# Editing a nanobody against a bacterial CENP-V/GFA protein

The surface this nanobody covered on its target, a bacterial CENP-V/GFA domain-containing protein, was made of several strands, a cysteine-rich stretch running into a helix, and neighbouring loops. All structures and outcomes here were computed, not measured.

Target sequence: MIDTCAHTSPIALPLTGSCLCGAIAYELRSSPKAVSHCHCRICQKAHGAAFATYGSVPTKDLVFTQGQEQLRSFASSPGITRCFCQQCGSSLTWHSAHYAEGAWISVALATLDSELVVGGQRHVNRGVGMGWVDWE

Starting nanobody: EVQLVESGGGLVQPGGSLRLSCAASGFFIRTNNMAWVRQAPGKGLEWVATIKRFDGSTDYVDSVKGRFTISRDNAKKSLYLQMNSLRAEDTAVYYCAKLFSERGEIQSRGQGTLVTVSS

Co-folded model of the target and the binder:
């Protein structure tokens, strides 16, 4: 009897995600890269949270499968566009015209419905974060 | 404390040139992404150019490519914008900005310097 060698199934692409109310759904056709937890004040205000977690894919690899017309955008800084669901407020994407001529888009990874295997992740801008937050 | 002071603005005819300077204190320019942004009368802020920390790679909004050059002098703690072939639509208050790492949002900016291109 040949035992099938136990192996971790690769994370099946595409990955899927959605906003809180379900009106917007998307898929990622590649695995997010450059995973970061950003503590800057703008991310804190945009999410009402101590930090925001993003990973980036080529813009062409983010495909909205439902409810794209429910997206709204906000220009939080020149050349920076944040998209969110107009119905429930879920933050979904962050995009910069400054980086790689806009070829990459960042996805708020907490909105994924698929499991994610992350090879590396970094906290950034902690020097400007909320000093009262206890991490233990 | 981070301070950014822009200078070099003024009145210039179309086709002319200006060089903007930004004196930085309280941080090292080399270790930060730096940008020029501008605000035309009655409009919001527009990104103009970025120079990346460390390697100094640059990027520009399409409307200024080939006409504007961002540069820095790390020893003098200064950021520059060379503006050539100026047009009426370049009229704006120009700001020097220090950006957050990774996210590119403006962390700090100066009070600005006015550039008027009159036809």
């Amino acid at each position: 009897m040949i035992d099938t060698c136990a192996h971790t199934s690769p994370i099946a692409l595409p990955l899927t995600g959605s906003c809180l109310c379900g009106a917007i759904a998307y898929e990622l056709r590649s695995s997010p890269k450059a995973v970061s937890h950003c503590h800057c004040r703008i991310c804190q205000k945009a999410h009402g949270a101590a930090f925001a977690t993003y990973g980036s894919v080529p813009t062409k690899d983010l495909v909205f499968t439902q409810g794209q017309e429910q997206l709204r955008s906000f220009a939080s800084s020149p050349g920076i566009t944040r998209c969110f669901c107009q119905q429930c407020g879920s933050s979904l994407t962050w995009h910069s015209a400054h980086y790689a001529e806009g070829a990459w888009i960042s996805v708020a990874l907490a909105t994924l419905d698929s499991e994610l295997v992350v090879g590396g992740q970094r906290h950034v801008n902690r020097g400007v974060g909320m000093g009262w937050v206890d991490w233990e | 404390e981070v301070q950014l002071v822009e200078s070099g603005g003024g009145l210039v005819q179309p086709g002319g040139s200006l060089r903007l300077s930004c004196a930085a204190s309280g941080f090292f320019i080399r270790t930060n992404n730096m940008a020029w942004v501008r605000q035309a009368p009655g409009k919001g802020l527009e990104w103009v150019a970025t120079i990346k920390r460390f390697d100094g790679s640059t990027d520009y909004v399409d409307s200024v490519k080939g006409r504007f050059t961002i540069s820095r002098d790390n020893a003098k703690k200064s950021l520059y914008l060379q503006m050539n072939s100026l047009r009426a639509e370049d009229t704006a208050v120009y700001y020097c900005a220090k950006l957050f790492s990774e996210r590119g949002e403006i962390q700090s900016r100066g009070q600005g310097t006015l550039v008027t291109v009159s036809s």

Numbering runs sequentially along each chain and follows no antibody scheme. At the start, the nanobody's third binding loop, CDR3, reached from target S77 across W94 to N125, while its framework residues V37, L45 and W47 gathered around target P78. Each step edited the best design so far.

## Step 1: S101->P and R103->T

In this model, S101->P with R103->T, both in CDR3, appeared to leave the nanobody far worse at binding. S101 had made a backbone hydrogen bond to target N125, while R103 had rested against target C38, C43, Y54 and W94 and hydrogen-bonded to S106. The variant could not be placed reliably, so its contacts were unknown. Both edits were dropped.

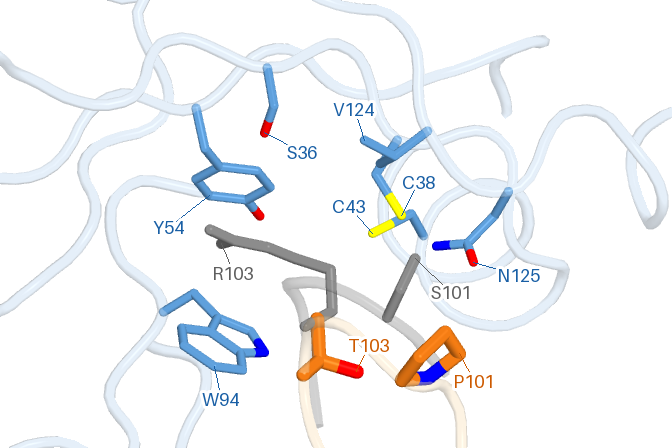
S101->P and R103->T, with old side chains in gray, new ones in orange, and target residues including C38, W94 and N125 in blue. Dashes in these pictures mark polar contacts in a single prediction; only those that persist from model to model count as bonds in the text.

## Step 2: G104->S

The expected effect of the CDR3 edit G104->S on affinity was negligible. Glycine had only grazed target I80, W94 and H98, and serine likewise just brushed I80 and H98. There seemed to be room for a small side chain, but little for it to do. Glycine stayed.

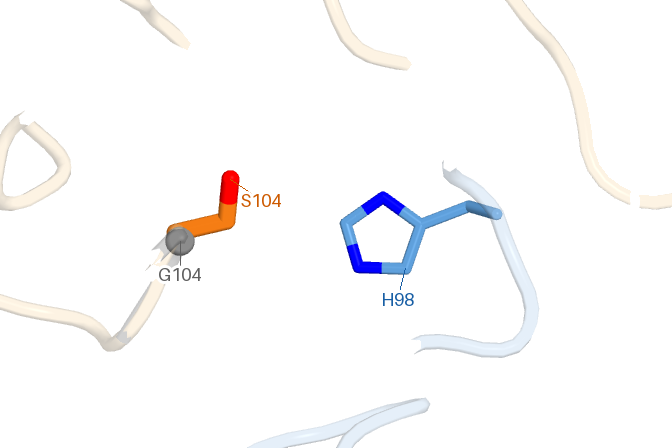
G104->S beside target H98.

## Step 3: L99->K

Compared with the best design so far, L99->K in CDR3 produced far looser predicted binding. Leucine had scarcely touched target H98, and the lysine variant had no dependable placement, so the contacts did not explain the loss. A hydrophobic residue here may help support the loop's shape. Leucine was kept.

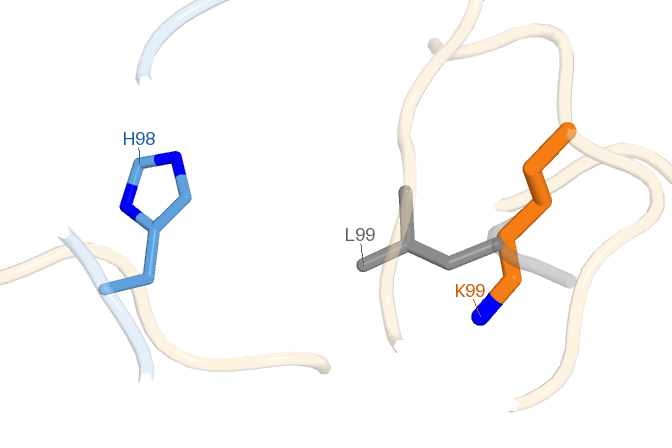
L99->K near target H98.

## Step 4: L99->H and E102->M

The variant carrying L99->H and E102->M in CDR3 was expected to bind much more weakly than the best design so far. L99 had made little contact, but E102 had formed a salt bridge with target R122 and leaned on V124. Uncharged methionine cannot make that bridge. With no trustworthy model of the new complex, either edit could have been responsible, and neither was kept.

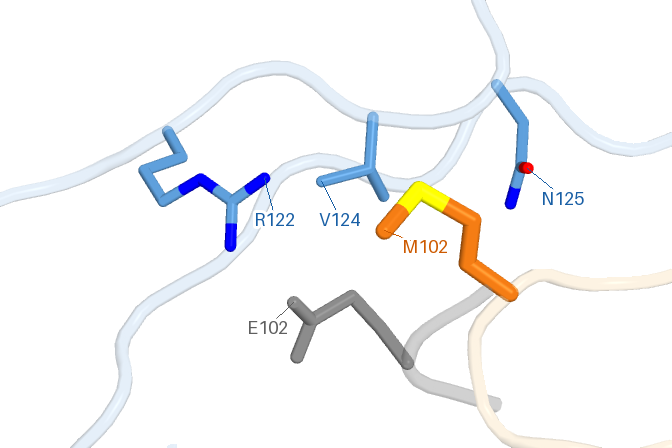
E102->M with target R122, V124 and N125.

## Step 5: S101->I

Versus the best design so far, S101->I was predicted to bind better. Isoleucine preserved the backbone hydrogen bond to target N125 and added packing against V124, on a target strand. A branched hydrocarbon probably suits that valine better than a small, polar serine does. The edit was carried forward.

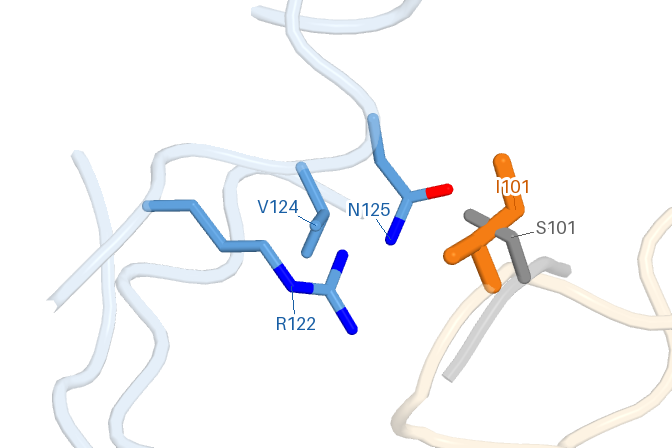
S101->I alongside target R122, V124 and N125.

## Step 6: D59->Y

As for D59->Y, in CDR2, the prediction was better binding. Aspartate had touched target H98 and hydrogen-bonded to the backbone of A100. Tyrosine lay against target Y99 instead, and nanobody W47 lost its contact with target A97. Packing between the aromatic rings plausibly outweighed what was given up. Y59 joined I101 in the best design so far.

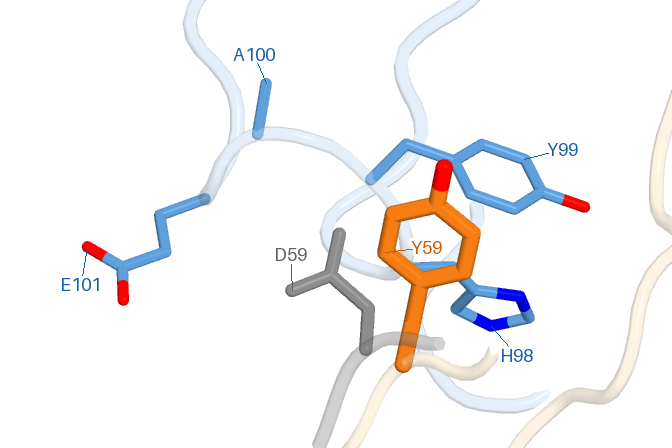
D59->Y beside target H98, Y99, A100 and E101.

## Step 7: N33->F and E105->T

In this model, N33->F in CDR1 with E105->T in CDR3 appeared to make binding far worse. N33 had only skimmed target Y99. E105 had nestled among target I42, S76, S77, I80 and W94, with hydrogen bonds to S76 and W94 and a salt bridge to R82. Shorter, neutral threonine was the likelier culprit, though the edits were not separated and no reliable binding position emerged. Both were discarded.

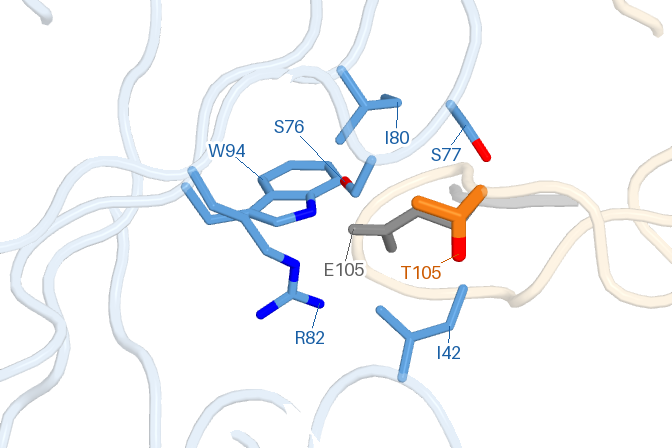
E105->T, with the variant overlaid on the earlier design's pose, among target S76, R82 and W94.

## Step 8: E102->Q and E105->I

The computed effect of E102->Q with E105->I on affinity was strongly detrimental. These glutamates had paired with target R122 and R82, respectively. Glutamine keeps the shape without the charge, while isoleucine also gives up side-chain hydrogen bonding. Lost charge pairing was a reasonable explanation, but the new complex was too uncertain to check. The glutamates stayed.

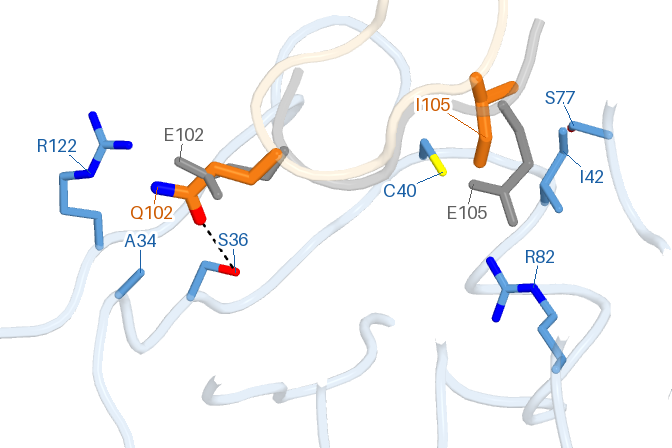
E102->Q and E105->I with target residues including R82 and R122.

## Step 9: F100->Y and E105->R

Compared with the best design so far, F100->Y with E105->R in CDR3 produced far looser modelled binding. F100 had rested on target C40, I42 and N125. No convincing arrangement was found for the variant, but arginine at 105 would put a positive charge where glutamate had paired with target R82, presumably causing repulsion. The pair was dropped.

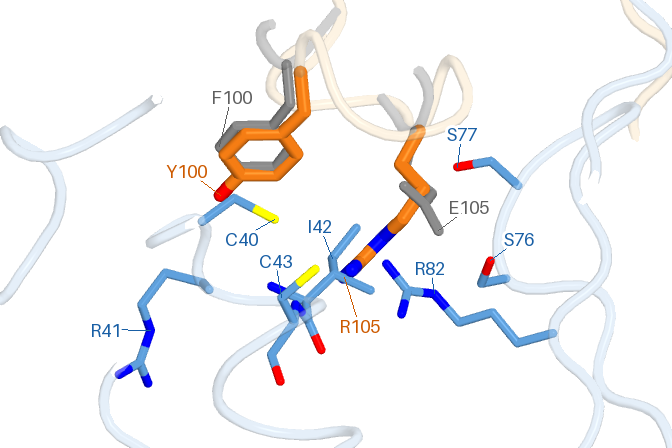
F100->Y and E105->R, overlaid on the earlier design's pose, near target C40, I42 and R82.

## Step 10: F100->Y and G104->D

The variant with F100->Y and G104->D was expected to bind more strongly than the best design so far. Y100 kept phenylalanine's contacts with target C40, I42 and N125 and also reached V128. Where glycine had offered almost nothing, D104 pressed against target Y99 and hydrogen-bonded to it. Nanobody N33 and T50 also gained hydrogen bonds, to target Y99 and H98 respectively.

Both edits were carried forward, and neither could be credited alone. That tyrosine was tolerated here suggested E105->R had been the main problem in step 9.

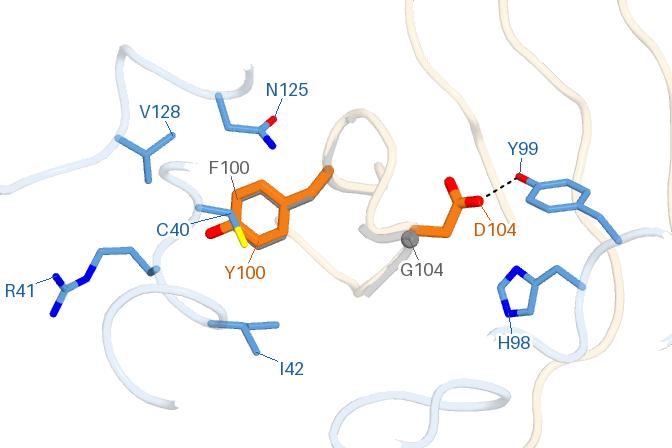
F100->Y and G104->D with target residues including I42, Y99 and V128.

## Step 11: R103->S and D104->K

Versus the best design so far, R103->S with D104->K was predicted to bind far worse. S103 made a backbone hydrogen bond to target W94 but lost arginine's packing and its bond to S106. K104 left target Y99 for I80, H98 and a salt bridge with E101. Nanobody N33 also lost its bond to target Y99, and nanobody I101 its packing against target V124. The new salt bridge apparently could not compensate, and neither edit was kept.

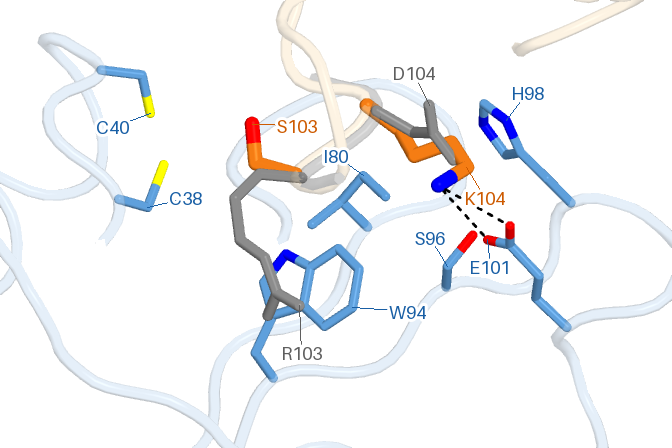
R103->S and D104->K near target W94, H98 and E101.

## Step 12: I106->V

With I106->V in CDR3, predicted binding came out about the same. The smaller valine retained the backbone hydrogen bond to target S77 but no longer packed against P78. Nanobody E105 meanwhile gained hydrogen bonds to target S77, perhaps offsetting the loss. Isoleucine stayed.

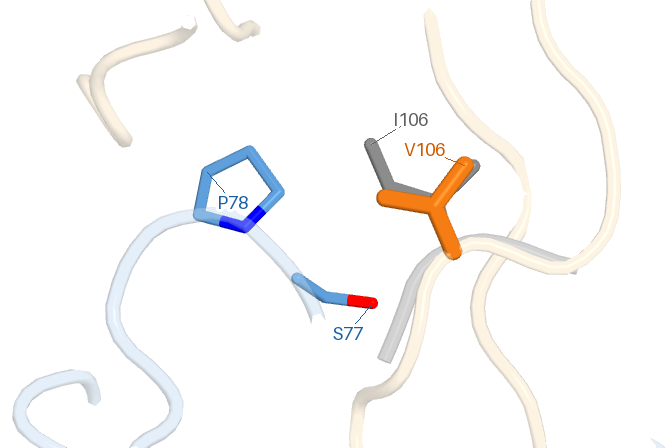
I106->V beside target S77 and P78.

## Step 13: I101->P

In this model, I101->P appeared to leave the nanobody worse at binding. The backbone hydrogen bond to target N125 survived, but the packing against V124 disappeared. Serine had lacked that same contact, supporting the idea that isoleucine's advantage lay in reaching the valine. I101 was retained.

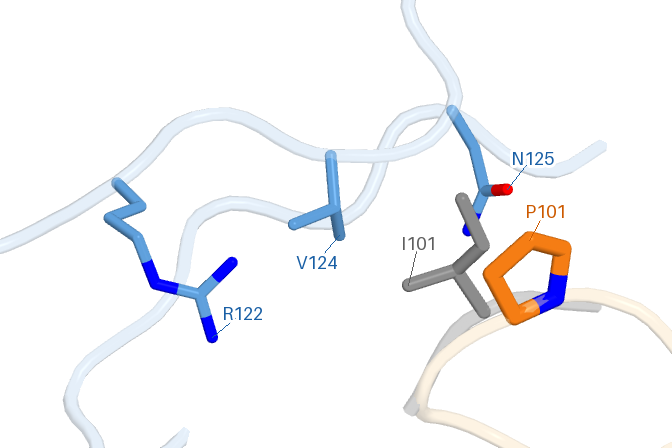
I101->P with target R122, V124 and N125.

## Step 14: T50->N and R103->W

The predicted effect on affinity of T50->N in CDR2 with R103->W was severely detrimental. T50 had hydrogen-bonded to target H98 and leaned on Y99, whereas asparagine hardly reached H98. Tryptophan still met target C38, Y54 and W94, but lost C43 and the hydrogen bond to S106. Losses at either site could have mattered, and both edits were set aside.

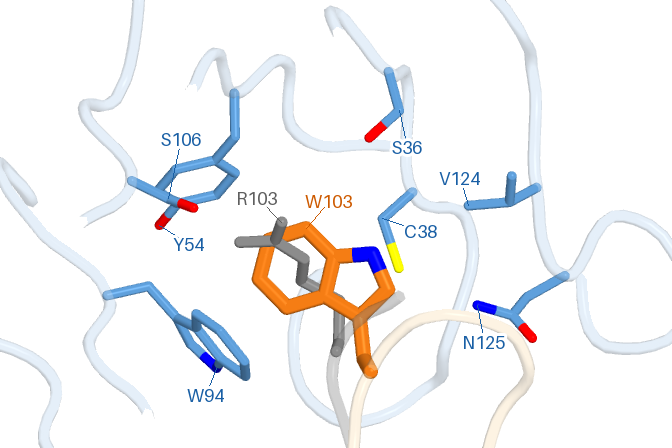
R103->W among target C38, Y54, W94 and S106.

## Step 15: R103->L

Compared with the best design so far, R103->L produced looser computed binding. Like tryptophan, leucine touched target C38, Y54 and W94 but missed C43 and S106. Nanobody N33 also lost its bond to target Y99. Hydrophobic packing seemed to replace only part of what arginine supplied with its long chain and polar tip. Arginine stayed.

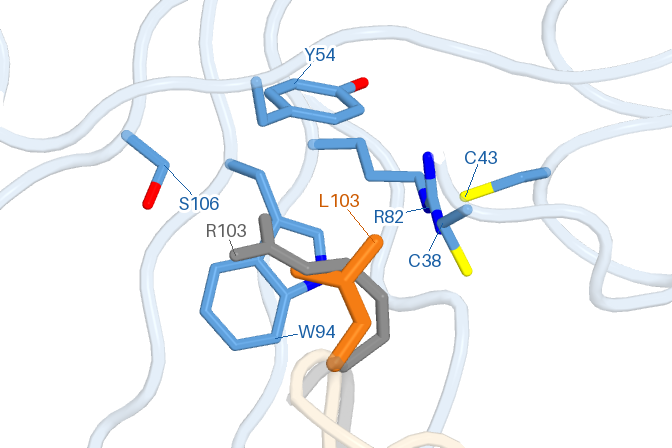
R103->L with target C38, C43, Y54, W94 and S106.

## Step 16: Y59->D

The Y59->D variant was expected to bind more weakly than the best design so far. Tyrosine by now lay against both target H98 and Y99, while the restored aspartate merely brushed H98. Nanobody N33, T50 and K52 also lost contacts with that target loop, and new hydrogen bonds from nanobody Y100 and E105 did not make up the difference. Y59, which may help seat its neighbours, was kept.

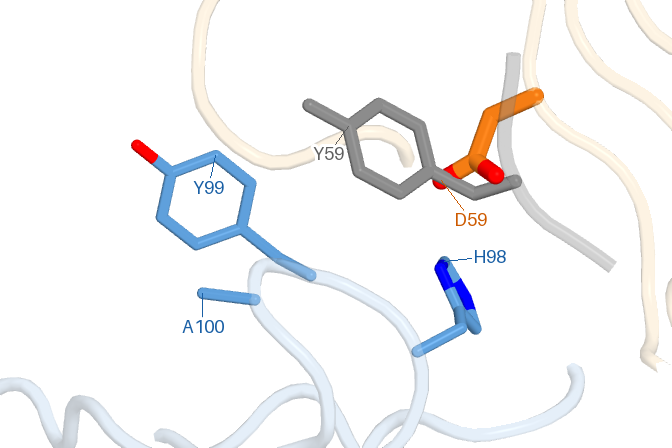
Y59->D beside target H98, Y99 and A100.

## Step 17: E102->G and D104->G

Versus the best design so far, E102->G with D104->G was modelled to bind far worse. Position 102 lost its salt bridge to target R122, its hydrogen bond to S36 and its packing on V124, while position 104 let go of target Y99. The glycines made only glancing contacts, and nanobody R103 lost its bond to target S106. A floppier loop may have added to the cost. Neither edit was kept.

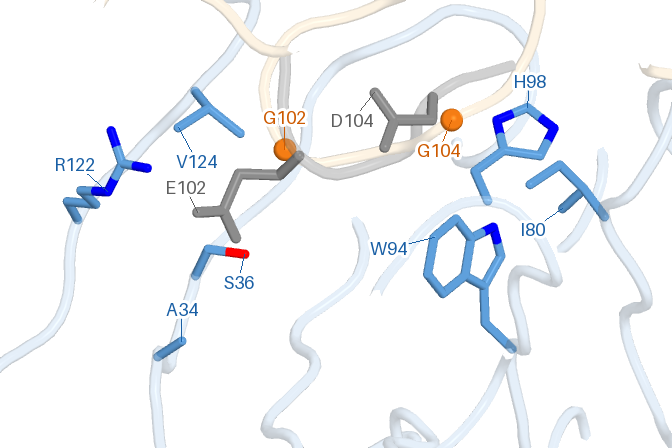
E102->G and D104->G near target S36, W94, R122 and V124.

## Step 18: R103->S

For R103->S alone, the prediction was worse binding. Serine only skimmed target C40, I80 and W94, giving up arginine's packing and its bond to S106. Nanobody E105 gained hydrogen bonds to target S77 but lost its bond to W94. The drop was smaller than in step 11, suggesting that D104->K had done additional harm there. Arginine was retained.

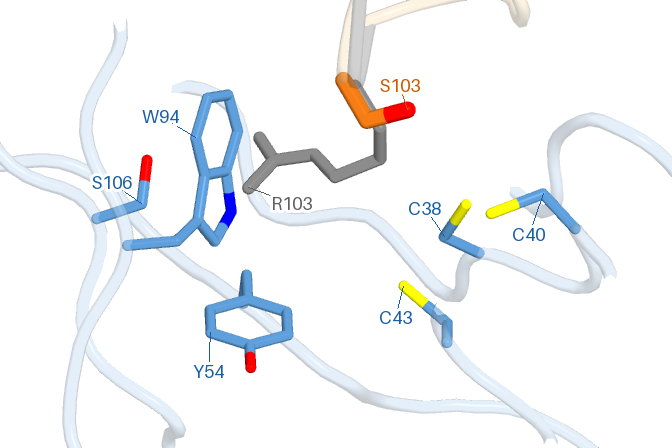
R103->S among target C38, C40, Y54, W94 and S106.

## What this target wants

The best design overall came from step 10 and carried D59->Y, F100->Y, S101->I and G104->D. It was predicted to bind far better than the start, with a confidently modelled interface.

Final nanobody: EVQLVESGGGLVQPGGSLRLSCAASGFFIRTNNMAWVRQAPGKGLEWVATIKRFDGSTYYVDSVKGRFTISRDNAKKSLYLQMNSLRAEDTAVYYCAKLYIERDEIQSRGQGTLVTVSS

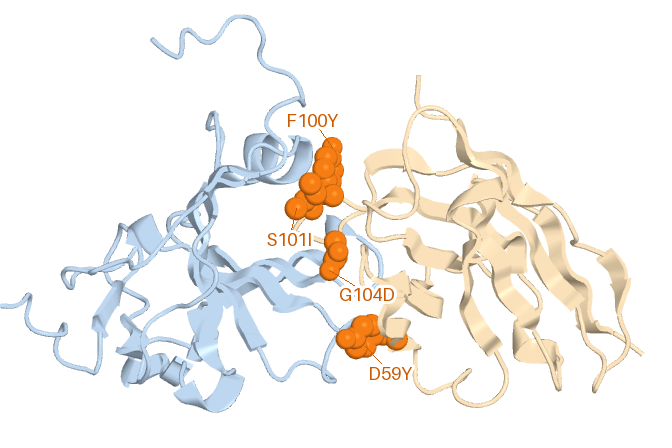
The whole final complex, with the target in pale blue, the nanobody in pale orange and side chains that differ from the start as orange spheres.

The predictions favored an interface carried by CDR3: an aromatic ring at 100 against target C40 and I42, isoleucine at 101 against target V124, and arginine at 103 to pack among target cysteines and aromatics while bonding to S106. They also favored glutamates at 102 and 105, facing target R122 and R82, although these were only ever changed in paired edits.

Around target H98 and Y99, the models preferred tyrosine at nanobody position 59, with hydrogen bonds from nanobody N33, T50 and D104. The benefit of D104 was never separated from that of Y100. The unedited framework covered target P78, and nearby nanobody position 106 accepted isoleucine or valine.

By these predictions, the things to avoid were replacing R103, removing or reversing the negative charges in CDR3, proline at 101, and lysine at 99, a position that mattered despite having almost no contact with the target.